# Changing a minibinder against a Vibrio head decoration protein

A phenylalanine stands out at this site on the Vibrio head decoration protein: it sits beside a leucine in a loop otherwise rich in alanines and acidic residues. A nearby target helix adds an arginine and more acidic side chains.

Target sequence: MPEVFNQPGRVSAHLISEMKGVSKDNIVLTGGNFVSGEVLGLSADGTKYVKLDLDDAALFGAEAKAVLFGDVDATAADKNGLAHTRVCAVRADKLVWPDGITDPRKAEFIAELVALNVIPR

Starting binder, 71 residues: SELQMLLRRVERMIRRAPRSAQPVHYRAFGRLQRQVARAERAEREGDPDAGFYRDLAYKVADALRELIRAA

Modelled complex:
Amino acid sequence: MPEVFNQPGRVSAHLISEMKGVSKDNIVLTGGNFVSGEVLGLSADGTKYVKLDLDDAALFGAEAKAVLFGDVDATAADKNGLAHTRVCAVRADKLVWPDGITDPRKAEFIAELVALNVIPR
Amino acid sequence: SELQMLLRRVERMIRRAPRSAQPVHYRAFGRLQRQVARAERAEREGDPDAGFYRDLAYKVADALRELIRAA
Repeated sequence: MPEVFNQPGRVSAHLISEMKGVSKDNIVLTGGNFVSGEVLGLSADGTKYVKLDLDDAALFGAEAKAVLFGDVDATAADKNGLAHTRVCAVRADKLVWPDGITDPRKAEFIAELVALNVIPR
Repeated sequence: SELQMLLRRVERMIRRAPRSAQPVHYRAFGRLQRQVARAERAEREGDPDAGFYRDLAYKVADALRELIRAA
């Protein structure tokens, strides 16, 4: 179920109409094997989605920009995929993080997703 | 504030660097701006981790200055 329930017809009609503006975008992935729910960063030129970089001082790839929908293996070549890039809710317990992430760093990435209106629940 | 002065200094460096590199530099500058905003918010709200966010902003600024100098 996409949402828990109020007056579903009236309230949902407005929100759905505005939110029907594409919660998912077609993206290009590079540089690894990605799984559904993985939190993604952007490449230096801003055209491809990459593994999240845990280096706090990294200039690129160190901010959360999307959540992947579906599995995509881009280890050998760049691949197309689908990702949540704005205005959606995602299950917080299904997000996939890099190994070794700390709780404070995870909170920073979650705040970045919230700023895109990608809301972990 | 010190962090706002830092932003002004770094932006000046970007403007003096080659124009062909400026799009990449301004994208990285956005990263710095967001980190500064986070640090300033943490300071205003009395977050016990405000010093950590401030130190991170300076680390990101150092990385960006190195990127600009390498161009």

The binder met this site with its second and third helices. Each trial changed the best design so far, called the parent, and was compared with it. All structures and effects on binding described here came from calculation, and none was measured.

## 1. p.Ala63Trp

Binder Ala63, on helix 3, rested against target Leu59. With tryptophan there, computed binding went down, and the parent was kept. No reliable bound arrangement emerged, so one can only guess that the broad, rigid ring was hard to accommodate.

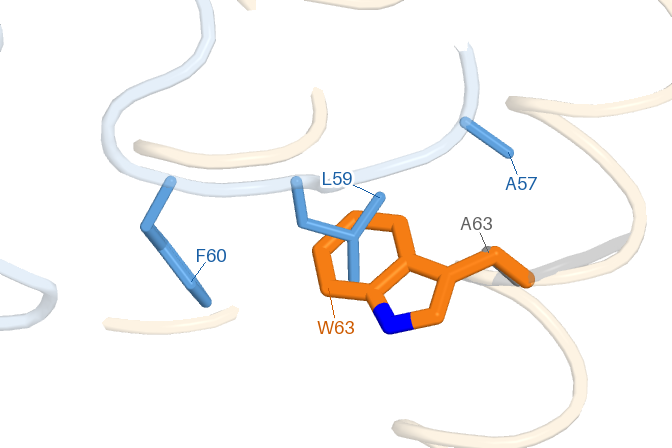
The p.Ala63Trp change, overlaid on the parent's pose near target Ala57, Leu59 and Phe60, with the old side chain gray, the new one orange and target residues blue. Here and below, any dashes link polar atoms that lie close in one sampled model; the text goes by what most predictions agree on, which may be fewer bonds.

## 2. p.Ala28Tyr

On helix 2, binder Ala28 touched target Leu59 and Phe60. The change was predicted to destabilize the complex and was dropped. The binder's placement became uncertain, perhaps because a methyl group allowed a close approach that tyrosine blocked.

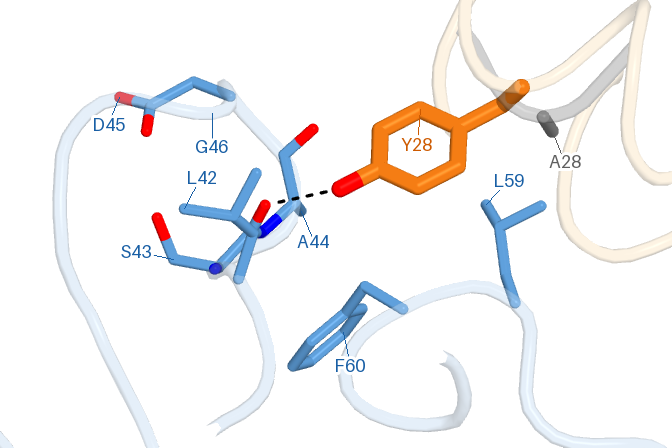
The p.Ala28Tyr change near target Ala44, Leu59 and Phe60.

## 3. p.Lys59Glu

Binder Lys59, on helix 3, only grazed target Ala57. Computed binding fell, so lysine stayed. The variant had no dependable pose, and that faint contact explains little, though a new negative charge may have been unwelcome near target Asp55 and Asp56.

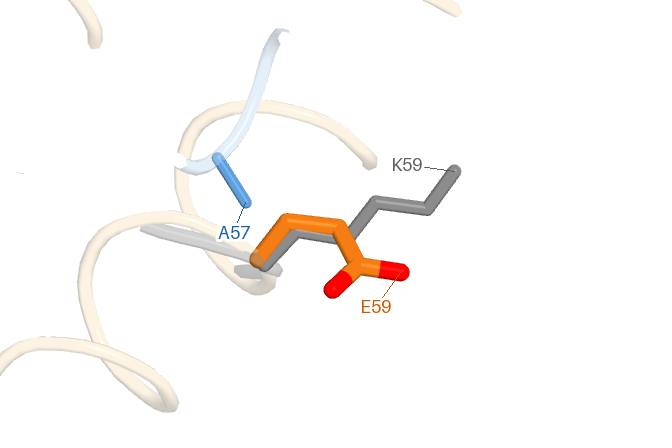
The p.Lys59Glu change, overlaid on the parent's pose beside target Ala57.

## 4. p.Leu67Ile

Late in helix 3, binder Leu67 lay against target Leu59 and Phe60. Its isomer was predicted to destabilize the complex and was discarded. No trustworthy docking was found. Isoleucine branches closer to the backbone, which may have spoiled the fit or the helix.

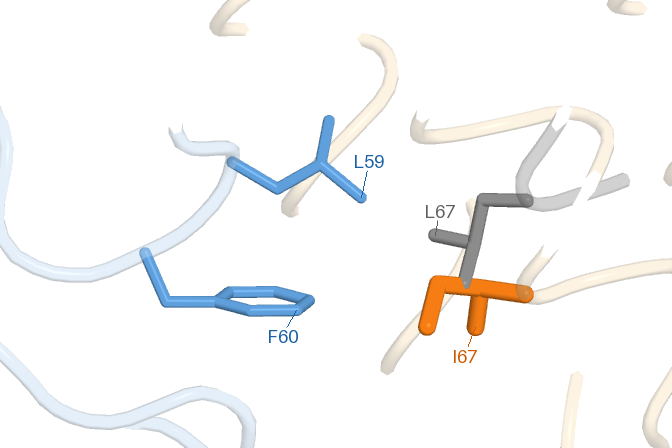
The p.Leu67Ile change beside target Leu59 and Phe60.

## 5. p.Ala63Arg

This trial returned to binder Ala63 and its contact with target Leu59. Computed binding went up sharply, and the variant became the parent.

Arg63 formed a salt bridge with target Asp55 while lying along Ala57 and Leu59. Binder Leu56 and Val60 also gained contact with target Ala57. Unlike tryptophan, arginine offers a flexible hydrocarbon stem with a charged tip, which probably suited a nonpolar patch bordered by an acid.

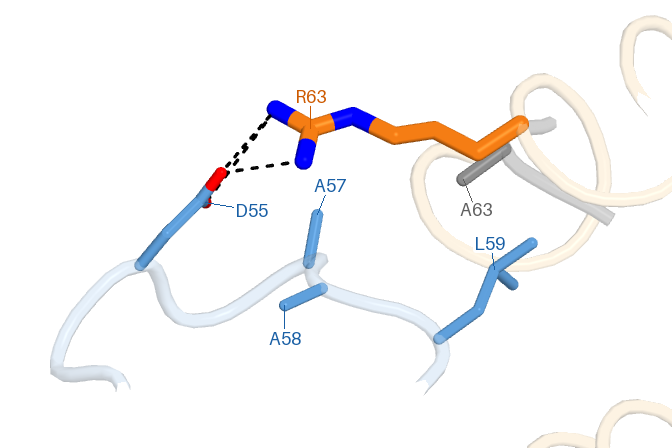
The p.Ala63Arg change near target Asp55, Ala57 and Leu59.

## 6. p.Leu56Arg

Binder Leu56, on helix 3, touched target Asp56 and Ala57. The change was predicted to stabilize the complex and was carried forward.

Arg56 made salt bridges to target Asp56 and Glu108, linking the loop and helix of the site. Elsewhere, binder Arg31 gained a salt bridge to target Glu63, while binder Arg38 lost its bridge to Glu112. The new pairings apparently outweighed that loss and the closeness of Arg56 and Arg31 to the target's positive Arg105.

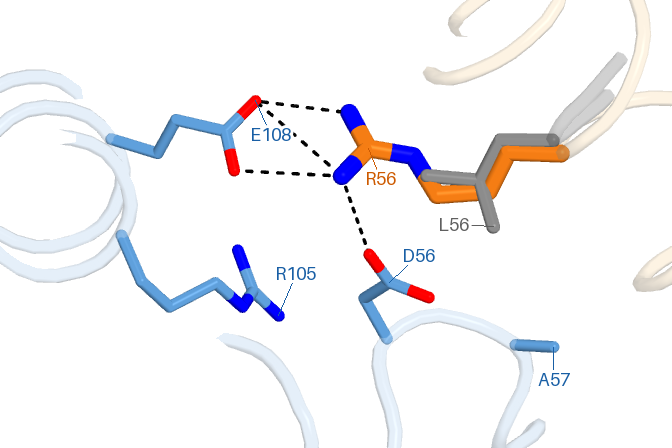
The p.Leu56Arg change among target Asp56, Arg105 and Glu108.

## 7. p.Arg15Glu

Binder Arg15, on helix 1, had no lasting contact with the target. Computed binding was essentially unchanged, and the parent stayed. Glutamate made no stable contact either, suggesting that charge mattered little this far from the interface.

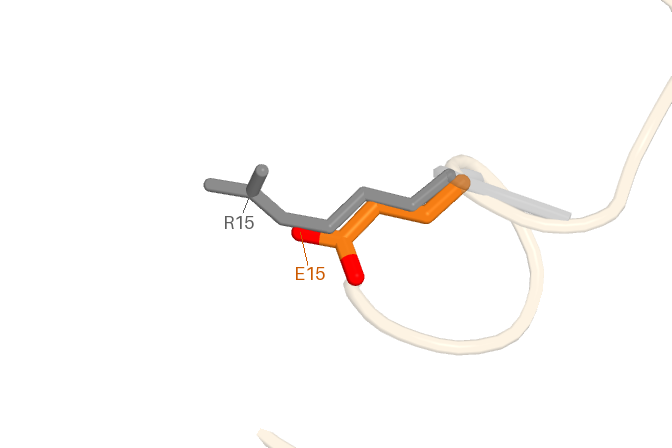
The p.Arg15Glu change, with no target residue near enough to draw.

## 8. p.Val24Ile

Binder Val24, on helix 2, leaned on target Phe60. The predicted stability of the complex hardly moved, so valine was retained. Isoleucine touched the same ring, and its extra carbon found no new partner.

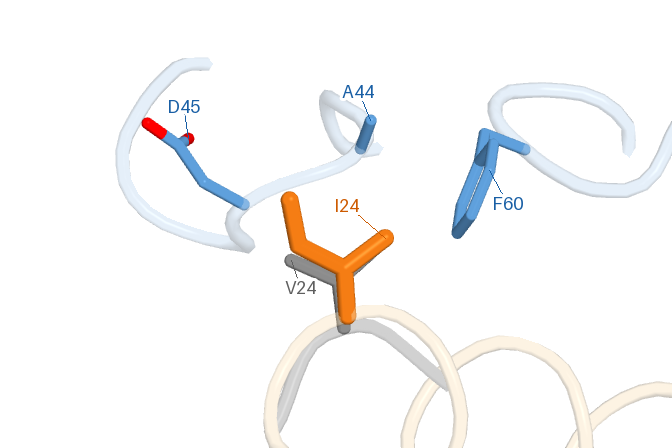
The p.Val24Ile change near target Ala44, Asp45 and Phe60.

## 9. p.Leu64Pro

Binder Leu64, within helix 3, touched target Leu59. Computed binding dropped steeply, and the change was rejected. The complex could not be modelled with confidence. Proline lacks the backbone hydrogen that a helix needs, so it may have disturbed the helix as well as the nonpolar contact.

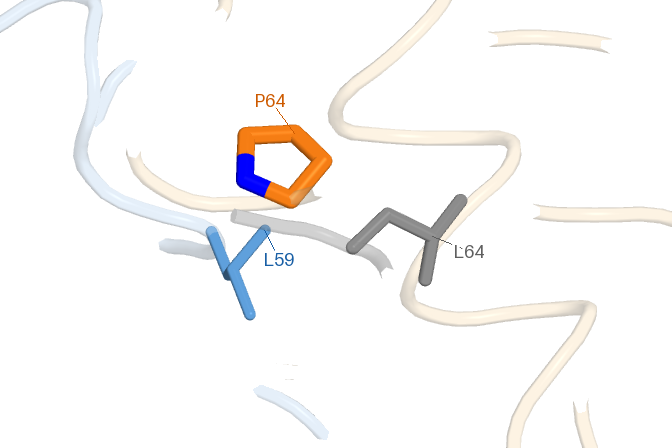
The p.Leu64Pro change beside target Leu59.

## 10. p.Leu64Lys

The same binder leucine, against target Leu59, was next replaced by lysine. This was predicted to destabilize the complex greatly, leaving the parent in place. Again the pose was uncertain. Since lysine is comfortable in helices, the position probably needed a hydrophobic side chain too.

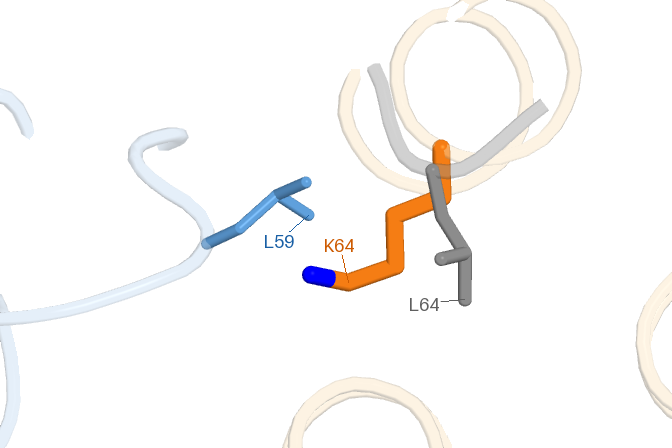
The p.Leu64Lys change, overlaid on the parent's pose beside target Leu59.

## 11. p.Val24Phe + p.Arg27Ser + p.Arg31Asn + p.Arg63Leu

Binder Val24 touched target Phe60, and binder Arg27 hydrogen-bonded to the backbone of target Ala44 and Asp45. Binder Arg31 bonded to the backbone of target Asp56 and Ala58 and paired with Glu63, while binder Arg63 paired with target Asp55.

Computed binding went far down, and the set was dropped. No credible pose remained. Removing the arginines' polar anchors was a plausible cause, but no single change could be blamed.

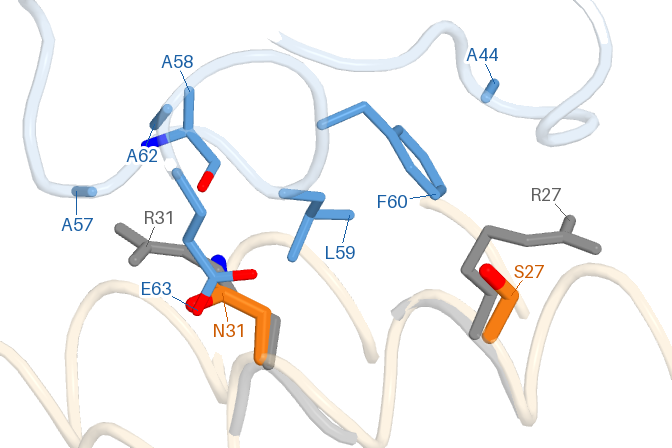
The p.Arg31Asn and p.Arg27Ser changes, overlaid on the parent's pose near target Ala44, Ala58 and Glu63.

## 12. p.Val24Leu + p.Arg31Tyr + p.Arg38Tyr + p.Phe52Tyr

Binder Val24 contacted target Phe60. On the same helix, Arg31 paired with target Glu63 but lay near Arg105, and Arg38 paired with target Glu108. Binder Phe52, on helix 3, just brushed target Asp56. Together the changes were predicted to stabilize the complex, giving a new parent.

Leu24 reached target Ala44 as well as Phe60. Tyr31 lay against target Leu59, Ala62 and Glu63 and hydrogen-bonded to the Ala62 backbone. Tyr38 covered target Glu108 and Ala111, while Tyr52 hydrogen-bonded to target Asp56 and touched Pro104 and Arg105. Binder Gln35 and Tyr53 gained hydrogen bonds to target Glu112 and the Pro104 backbone, respectively, although binder Arg27 lost its bond to Asp45.

Tyrosine combines a broad surface with a hydrogen-bonding tip, which may have repaid the lost salt bridges. The credit belonged to the whole set.

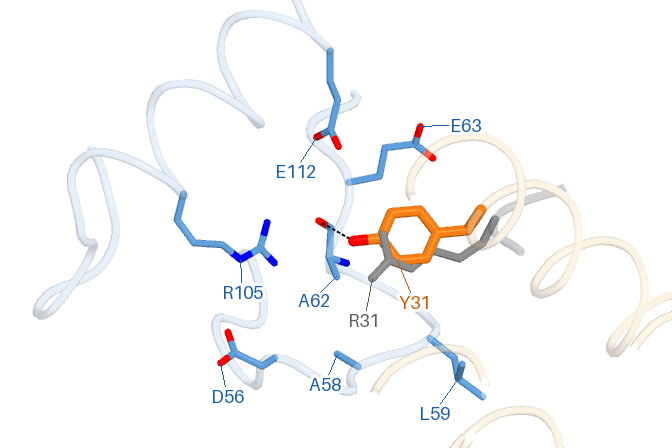
The p.Arg31Tyr change near target Leu59, Ala62, Glu63 and Arg105.

## 13. p.Leu24Val + p.Tyr31Phe + p.Tyr38His + p.Val60Phe

Binder Leu24 touched target Ala44 and Phe60, Tyr31 bonded to the target's Ala62 backbone, and Tyr38 covered target Glu108 and Ala111. Binder Val60, on helix 3, met target Ala57. Computed binding fell a long way, and the parent stood.

Val24 lost target Ala44, Phe31 lost the hydrogen bond and target Leu59, and His38 lost target Ala111. The binder's new Phe60 touched target Ala58 and Leu59 instead, while binder Ala28 lost Leu59. Thinner contacts and crowding could both have contributed.

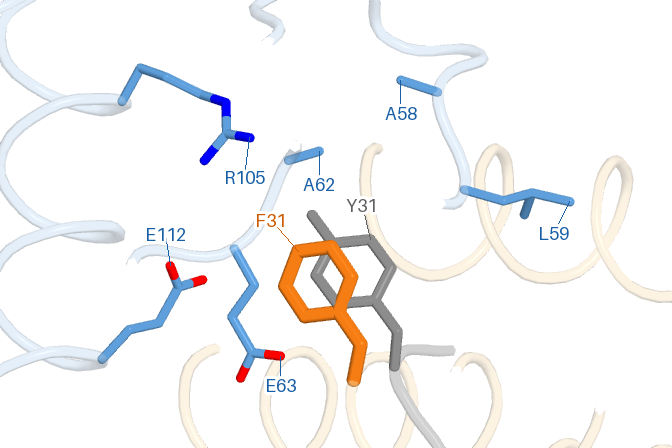
The p.Tyr31Phe change near target Leu59, Ala62 and Glu63.

## 14. p.Arg56Tyr

In this parent, binder Arg56 hydrogen-bonded to the backbone of target Asp56 and paired with Glu108, close to Arg105. Tyrosine was predicted to destabilize the complex severely and was not kept.

Tyr56 touched target Ala57 and hydrogen-bonded to Arg105, but the salt bridge was gone. Binder Tyr52 also lost target Asp56, and binder Tyr53 lost Glu108. Relieving the like-charge encounter apparently did not repay disrupting this network.

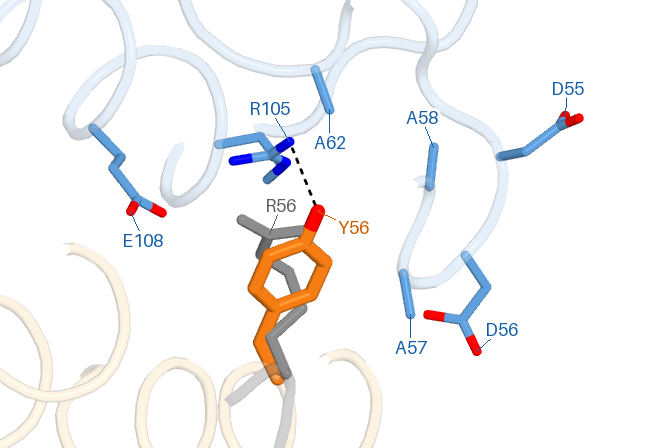
The p.Arg56Tyr change among target Asp56, Ala57, Arg105 and Glu108.

## 15. p.Leu67Pro

Binder Leu67 still rested on target Leu59 and Phe60. A large fall in computed binding followed, so leucine remained. Pro67 had no persistent target contact and may also have distorted the end of the helix. As with isoleucine, leucine's fit seemed hard to replace.

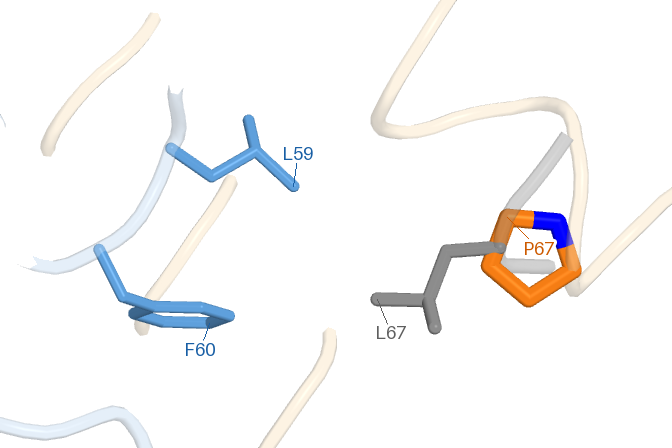
The p.Leu67Pro change beside target Leu59 and Phe60.

## 16. p.Gln35Met + p.Arg56Lys + p.Lys59Phe + p.Leu64Val

Binder Gln35, on helix 2, hydrogen-bonded to target Glu112, and binder Arg56 engaged target Asp56 and Glu108. Binder Lys59 now formed a salt bridge with target Asp56, and binder Leu64 touched target Leu59. The combination was predicted to destabilize the complex strongly and was set aside.

Met35 touched target Glu108 without a hydrogen bond. Lys56 kept the Glu108 bridge but lost target Asp56, and Phe59 touched that aspartate without pairing with it. Val64 still met target Leu59. Binder Tyr52 lost its bond to target Asp56 too, so stripping that residue of polar partners was a likely, though unisolated, cause.

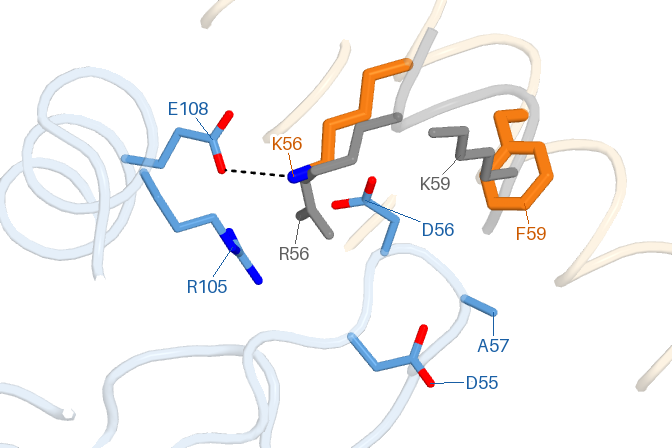
The p.Arg56Lys and p.Lys59Phe changes near target Asp56, Ala57 and Glu108.

## 17. p.Ala28Leu + p.Arg56Leu + p.Val60Lys + p.Arg63His

Binder Ala28 touched target Leu59 and Phe60, and binder Val60 touched target Ala57. Binder Arg56 and Arg63 paired with target Glu108 and Asp55, respectively. Computed binding went down markedly, and the parent was retained.

The variant could not be placed reliably. It removed both arginines and enlarged closely fitted side chains, any of which might have hurt.

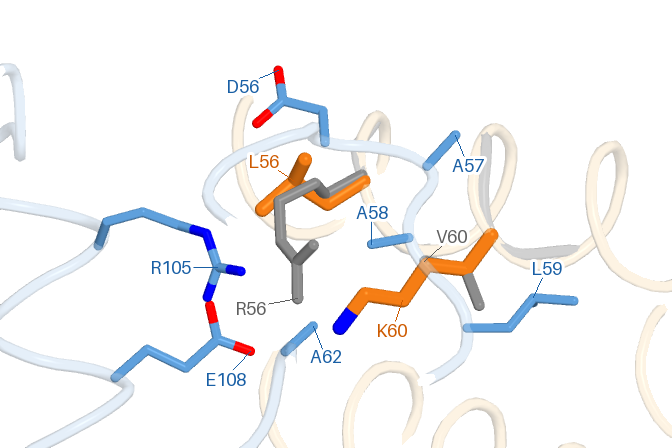
The p.Arg56Leu and p.Val60Lys changes, overlaid on the parent's pose near target Asp56, Ala57 and Glu108.

## What the target wants

The best design came from trial 12 and carried p.Val24Leu + p.Arg31Tyr + p.Arg38Tyr + p.Phe52Tyr + p.Leu56Arg + p.Ala63Arg. Its computed binding was far above that of the start, with a confidently modelled interface.

Final binder: SELQMLLRRVERMIRRAPRSAQPLHYRAFGYLQRQVAYAERAEREGDPDAGYYRDRAYKVADRLRELIRAA

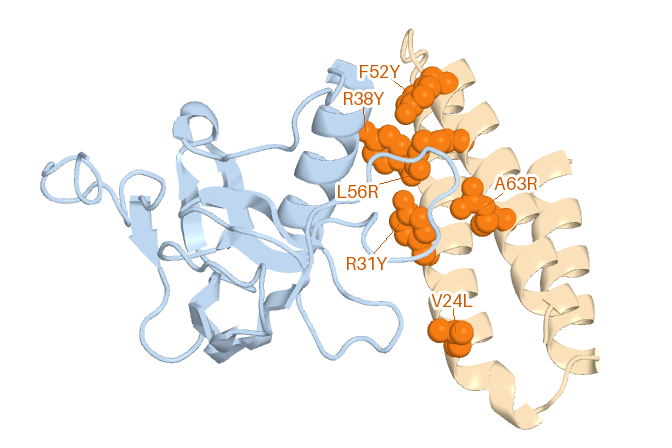
The final complex, with the target pale blue, the binder pale orange and side chains that differ from the start as orange spheres.

The predictions favored a close nonpolar fit around target Leu59 and Phe60, with a small alanine at binder position 28 and leucines at 64 and 67. Beside that patch, they favored long, positive side chains: binder Arg63 for target Asp55, and binder Arg56 and Lys59 for target Asp56 and Glu108. The arginines at 56 and 63 were the only gains shown by single changes.

Binder Leu24 and tyrosines at 31, 38 and 52 were favored as a group, extending contact to target Ala44, Ala62, Ala111 and Pro104. The predictions argued against bulky rings at binder positions 28, 56 and 63, a negative charge at 59, lysine at 64, isoleucine at 67, and proline in the binding face of helix 3.